Interviewer: The target is a KTSC domain-containing protein from Amycolatopsis azurea: GDQRSPQARCPDNRGKLTPSESSPVNRQSVTSTNIASIGYDPQTRTLEIEFHNGRVYQYSGVSEATATALLNAASHGQHFNLYVKDRYTTRRIA

The starting minibinder is: QSLEEILEYIKNGAKSLMISGNFTNKEIDEYFNAADILEGEVEDLKEEAGDKEEILERVARLERMIAEAMAVLKAVVEAKAAQ

Structure prediction before any mutation:
Amino acid sequence: GDQRSPQARCPDNRGKLTPSESSPVNRQSVTSTNIASIGYDPQTRTLEIEFHNGRVYQYSGVSEATATALLNAASHGQHFNLYVKDRYTTRRIA
Amino acid sequence: QSLEEILEYIKNGAKSLMISGNFTNKEIDEYFNAADILEGEVEDLKEEAGDKEEILERVARLERMIAEAMAVLKAVVEAKAAQ
Repeated sequence: GDQRSPQARCPDNRGKLTPSESSPVNRQSVTSTNIASIGYDPQTRTLEIEFHNGRVYQYSGVSEATATALLNAASHGQHFNLYVKDRYTTRRIA
Repeated sequence: QSLEEILEYIKNGAKSLMISGNFTNKEIDEYFNAADILEGEVEDLKEEAGDKEEILERVARLERMIAEAMAVLKAVVEAKAAQ
């Protein structure tokens, strides 16, 4: 895992964070028009979401209850937009 | 087709769903998906803009248009849930 400053945003690194030896959040596939997969790491309190266009985002400070509610939601995309989007520090990793 | 035109289409579509009150979760999900994709493209444009004031002004306008479309979509979902 290559750990970099949260303010290190660079165009050539935008969607090309190459996994090396680091272990990203484990994600599971979901049935959604918006979201391809969702994962949560309770130790780092990190929620990770892959969208069908290949973009991947991490959300910091997310409680396990919040992540579970998203995973169990009837519409993952609607739940994400209502309760997760714009409510947590967000980092795009792909 | 410009990002502005696509965002206007999404906003107008969401308003039509709200007025009609007759829509499926699939229809609203497709609008959310389109808006989320465009937000990613606006993020890319913002990063590519650097200090170019004209492009940054366009980005700010696009971000406002995204927020407006998203607000309508959220209102549509909340109205459906209240039924």

How does it sit?

Designer: Mostly on its second helix. Binder Asn25, Asp29 and Phe32 gather around target Gln78, while Asp36, Glu39, Glu43 and Asp44 face the target's basic Lys85, Arg55 and Arg92. The third helix reaches target Gln78 and Leu82. All the structures and binding outcomes here are computed, not measured.

Interviewer: Is the Phe32Gln/Lys74His variant predicted to bind less well than the start?

Designer: Yes, far less well. Binder Phe32 rests against target Gln78 and Asn81, and Lys74 against Leu82. The variant has no reliable placement. Lost nonpolar surface may be why, but either change could be responsible.

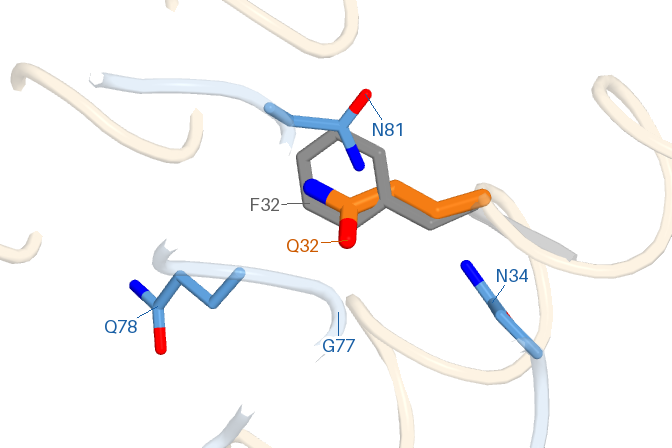
Phe32Gln near target Asn34, Gln78 and Asn81, with the old side chain gray, the new one orange and target residues blue. Here and below, any dashes link polar atoms that lie close in one sampled model; the text counts only contacts that most of the models share.

Interviewer: Would Lys11Arg count as affinity-maturing?

Designer: No, predicted affinity stays flat. Neither side chain makes lasting target contact from the first helix, so we leave Lys11.

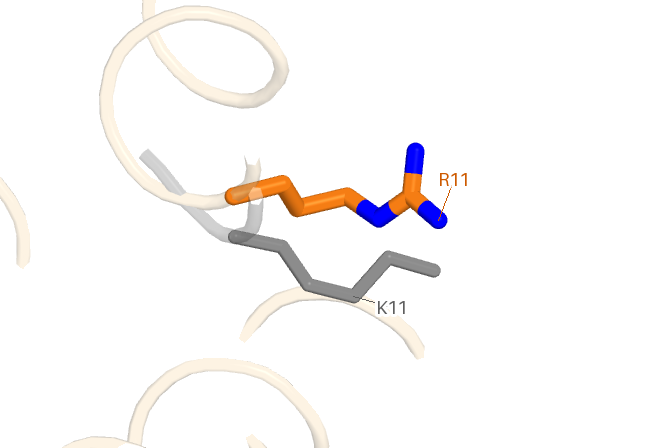
Lys11Arg, with no target residue close enough to draw.

Interviewer: Does Asp44Ile/Lys74Tyr bind more tightly in the model?

Designer: No, far more weakly, with no dependable pose. Isoleucine cannot keep Asp44's salt bridges to target Arg55 and Arg92, though a bulky tyrosine beside target Leu82 could also contribute.

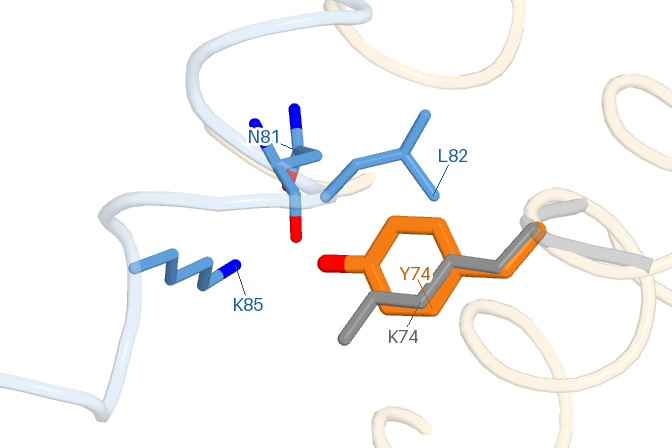
Lys74Tyr near target Asn81, Leu82 and Lys85, with the variant laid onto the earlier pose.

Interviewer: Is Glu43Arg/Glu78Phe expected to bind less well?

Designer: Yes, much less well, and its position is unresolved. Binder Glu43 hydrogen-bonds to target Tyr57 and pairs with Arg92, which an arginine would probably repel. Binder Glu78 only grazes target Leu82, but its change may matter too.

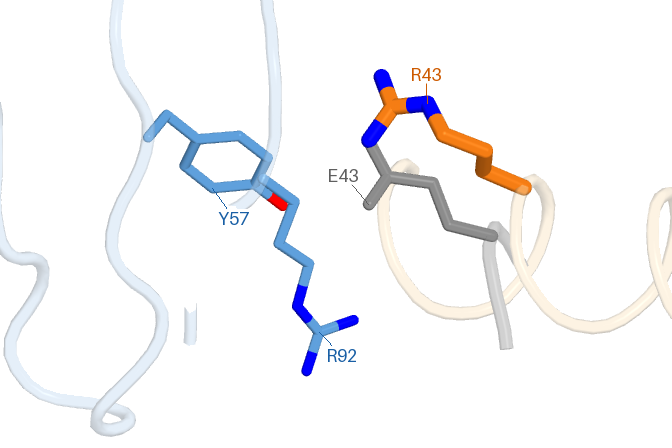
Glu43Arg near target Tyr57 and Arg92.

Interviewer: Would Ile28Leu/Met70Phe mature affinity?

Designer: No, computed affinity holds level. Binder Leu28 sits more fully against target Gln78, and Phe70 against Asn81 and Lys85, where the originals only brush them. The extra contact brings no evident gain, so neither stays.

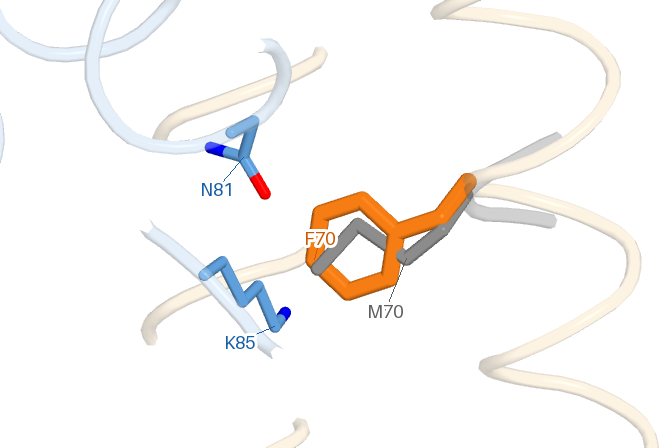
Met70Phe near target Asn81 and Lys85.

Interviewer: Does Met18Leu/Glu41Asp bind more tightly?

Designer: Yes, it is predicted to. Binder Glu41 hardly reaches target Arg55, whereas Asp41 forms a salt bridge with it, and the binder's Ile37 backbone gains a hydrogen bond to it. The shorter acid seems better placed, though Leu18, without steady target contact, could help indirectly. Both carry forward.

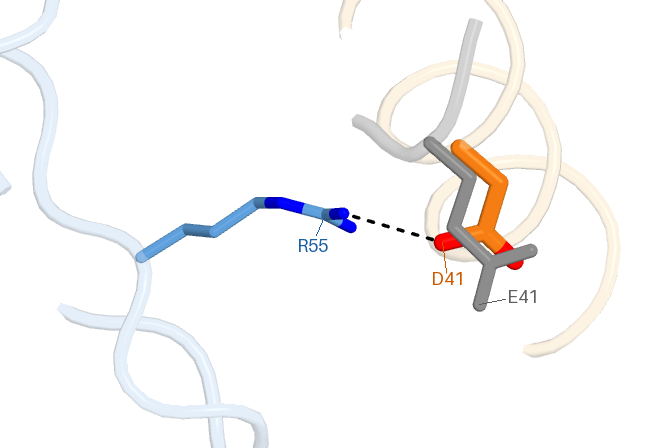
Glu41Asp beside target Arg55.

Interviewer: Does Asp41Tyr/Asp44Glu bind less well than the best design so far?

Designer: Yes, far less well in the prediction, with no convincing placement. Both binder aspartates pair with target Arg55, and Asp44 also with Arg92. Removing one charge and extending the other plausibly disrupts that network.

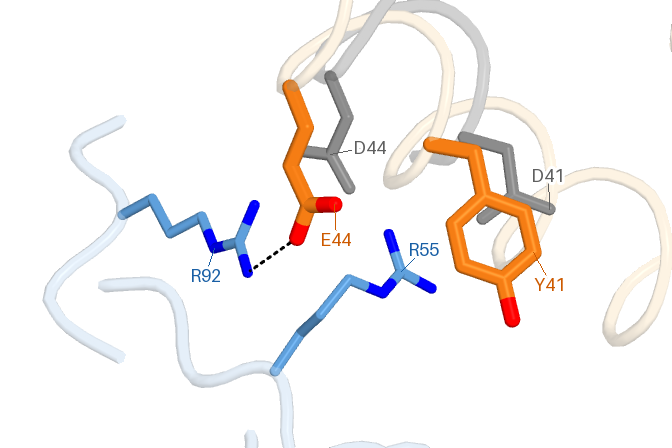
Asp41Tyr and Asp44Glu near target Arg55 and Arg92.

Interviewer: Would Asp36Thr/Glu43Lys be an affinity-maturing pair?

Designer: No, predicted affinity erodes badly, and no clear pose emerges. Binder Asp36 hydrogen-bonds to target Asn81 and pairs with Lys85. Threonine removes that charge, while Lys43 reverses the one facing target Arg92. Either might be costly.

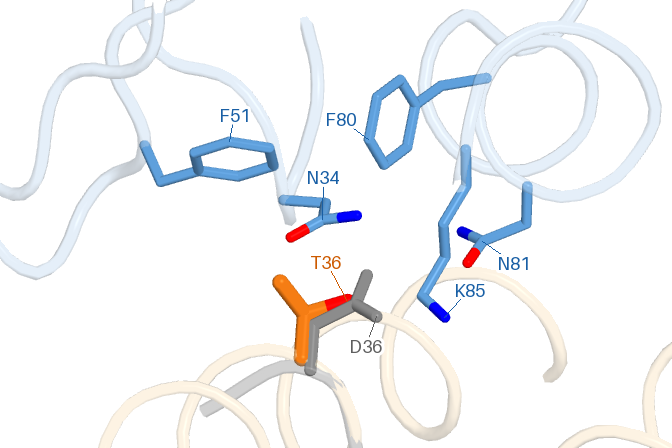
Asp36Thr near target Asn34, Phe80, Asn81 and Lys85.

Interviewer: Is tighter binding expected from Asp36His/Glu43Asp?

Designer: No, much weaker. Binder His36 lies against target Phe51, Phe80 and Lys85, but the Asn81 hydrogen bond and Lys85 salt bridge disappear. Asp43, apparently too short, loses Tyr57 and Arg92. The binder's Ile37 backbone also releases target Arg55.

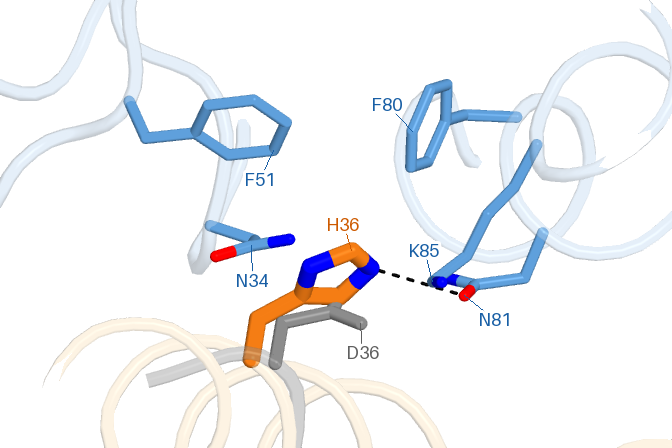
Asp36His near target Phe51, Phe80 and Lys85.

Interviewer: Does Asp36Pro alone bind less well?

Designer: Yes, predicted binding collapses, leaving no trustworthy pose. Proline offers nothing polar to target Asn81 or Lys85 and tends to kink helices, so lost charge and backbone strain are both possible causes.

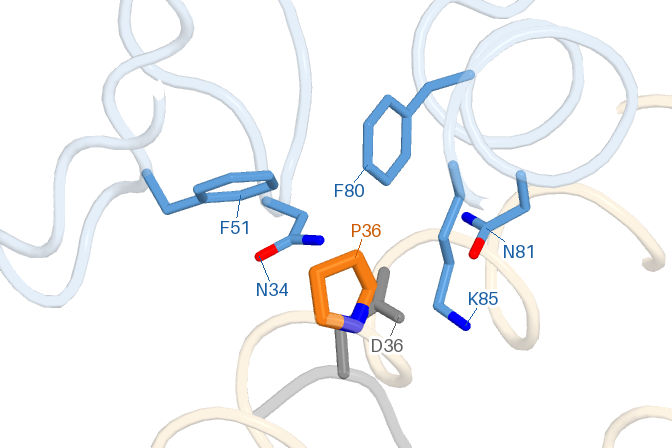
Asp36Pro near target Phe80, Asn81 and Lys85.

Interviewer: Would Asn33Asp/Ala67Ser mature affinity?

Designer: Yes, modelled affinity improves. Binder Asn33 simply touches target Thr33 and Asn34. Asp33 keeps the Asn34 contact and hydrogen-bonds to Thr33, as suits a carboxylate beside a hydroxyl. That may explain the gain, although Ser67, which has no lasting target contact, comes with it. Both stay.

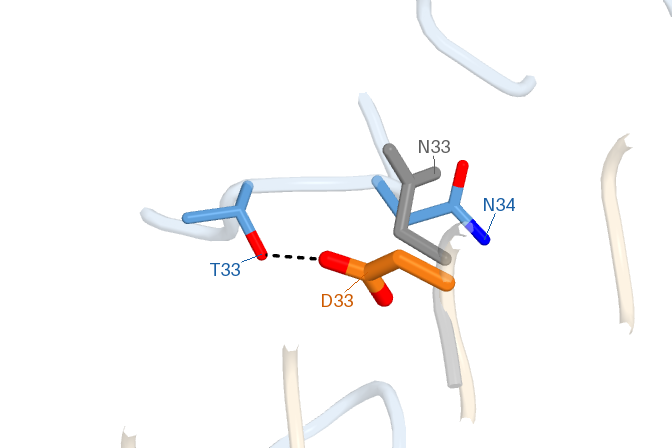
Asn33Asp beside target Thr33 and Asn34.

Interviewer: Does Glu39Asp bind more tightly than the best design so far?

Designer: Yes, the prediction is tighter. Binder Glu39 pairs with target Lys85 but also approaches the negative Asp86. Asp39 keeps the salt bridge without that close approach, presumably easing repulsion. It carries forward.

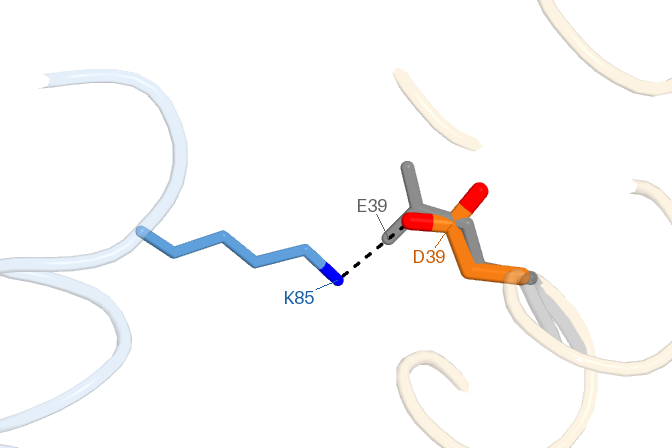
Glu39Asp beside target Lys85, with the old binder laid onto the new pose.

Interviewer: Is Gly40Met predicted to bind less well?

Designer: No, about as well. Methionine nestles against target Phe51, Arg55 and Tyr57. However, the backbone hydrogen bonds from binder positions 37 and 40 to Arg55 go, as does Glu43's packing against Tyr57. Gains and losses seem to cancel, and glycine remains.

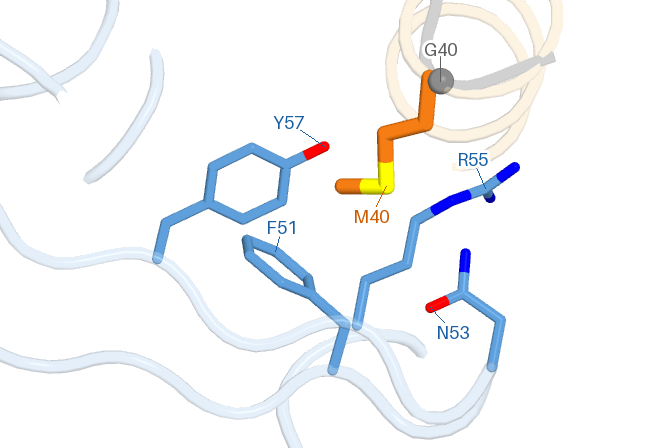
Gly40Met near target Phe51, Arg55 and Tyr57.

Interviewer: Would Phe32Ile count as affinity-maturing?

Designer: No, it sharply erodes predicted affinity. Isoleucine still meets target Gln78 and Asn81, and binder Val77 gains contact with Gln78, so the contacts don't explain it. Perhaps the broad ring fits better, or supports the binder's fold.

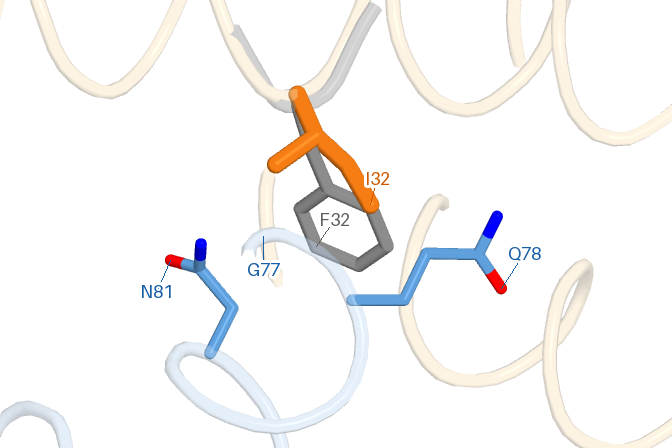
Phe32Ile near target Gly77, Gln78 and Asn81.

Interviewer: Does Phe32His/Asp36His bind more tightly?

Designer: No, computed binding is far weaker, with no settled pose. A smaller, polar ring replaces the phenylalanine against target Gln78 and Asn81, and the acid facing Lys85 goes too. Their effects can't be separated.

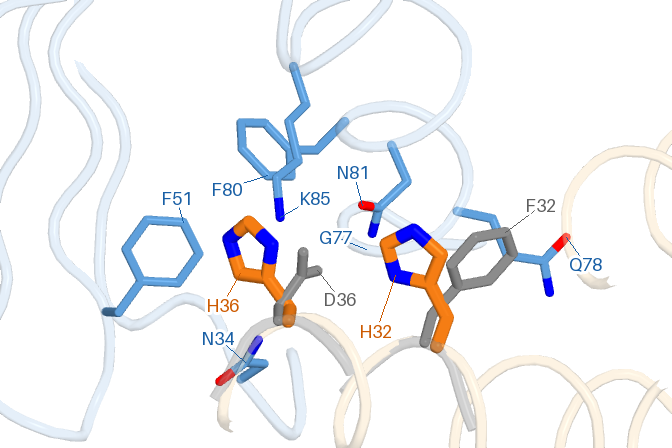
Phe32His and Asp36His near target Gln78, Asn81 and Lys85, with the variant laid onto the earlier pose.

Interviewer: Is Asp36Asn/Glu43Asp expected to bind less well?

Designer: Yes, by a wide margin. Binder Asn36 hydrogen-bonds to target Asn81 and Lys85 but cannot form a salt bridge, and Asp43 again loses Tyr57 and Arg92. Binder Ile28 lets go of target Gln78, Gly40 releases Arg55, and Asp39 nears Asp86. Both charge and reach may matter.

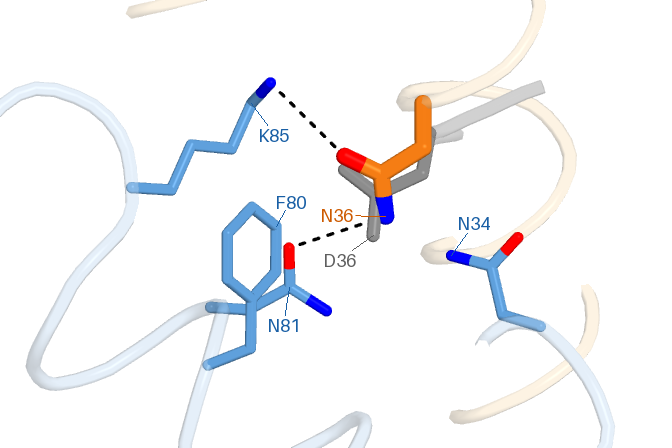
Asp36Asn near target Asn81 and Lys85.

Interviewer: Would Ile28Leu/Gly40Pro mature affinity?

Designer: No, predicted affinity falls steeply, with no credible placement. Binder Ile28 contacts target Gln78, and leucine is tolerated there alongside Phe70. Suspicion therefore falls on proline, which could distort the helix where Gly40's backbone bonds to target Arg55.

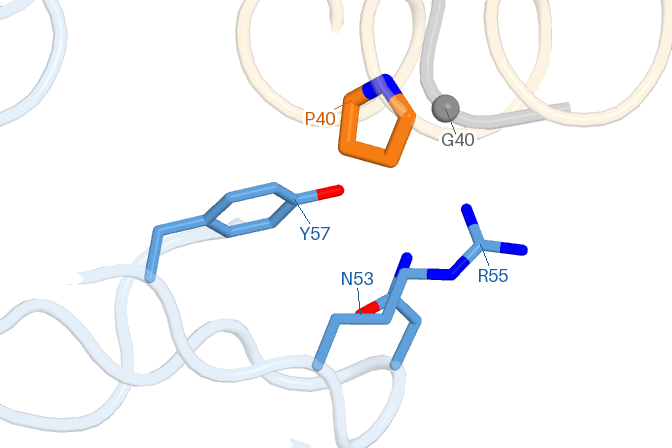
Gly40Pro near target Asn53, Arg55 and Tyr57.

Interviewer: Which design is best overall?

Designer: The one carrying Met18Leu/Asn33Asp/Glu39Asp/Glu41Asp/Ala67Ser. It is predicted to bind far better than the start, with a confidently modelled interface: QSLEEILEYIKNGAKSLLISGNFTNKEIDEYFDAADILDGDVEDLKEEAGDKEEILERVARLERMISEAMAVLKAVVEAKAAQ

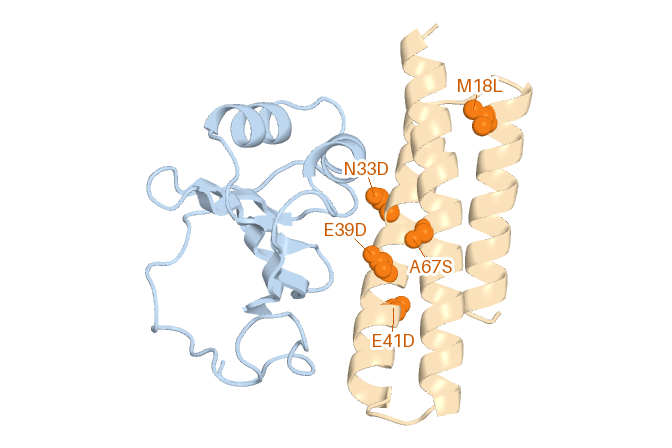
The final complex, with the target pale blue, the binder pale orange and changed side chains as orange spheres.

Interviewer: What does this target want from a binder?

Designer: The predictions favor an unbroken helix presenting acids of the right length. On the binder, that means aspartates at 36 and 39 for target Lys85, aspartates at 41 and 44 for Arg55, and glutamate at 43 for Tyr57 and Arg92, which Asp44 shares. Phenylalanine at 32 covers target Gln78 and Asn81, Asn25 and Asp29 hydrogen-bond to Gln78, and aspartate at 33 suits Thr33. Binder Met70, Lys74 and Val77 add packing around target Asn81 and Leu82.

The predictions argue against prolines in that helix, replacing Phe32, removing or reversing those acidic charges, shortening Glu43, and bringing an acid near target Asp86. Extra bulk at binder positions 40 and 70 shows no clear benefit. Many of these preferences come from paired changes, so the evidence is most direct for Phe32, Asp39 and avoiding proline at 36.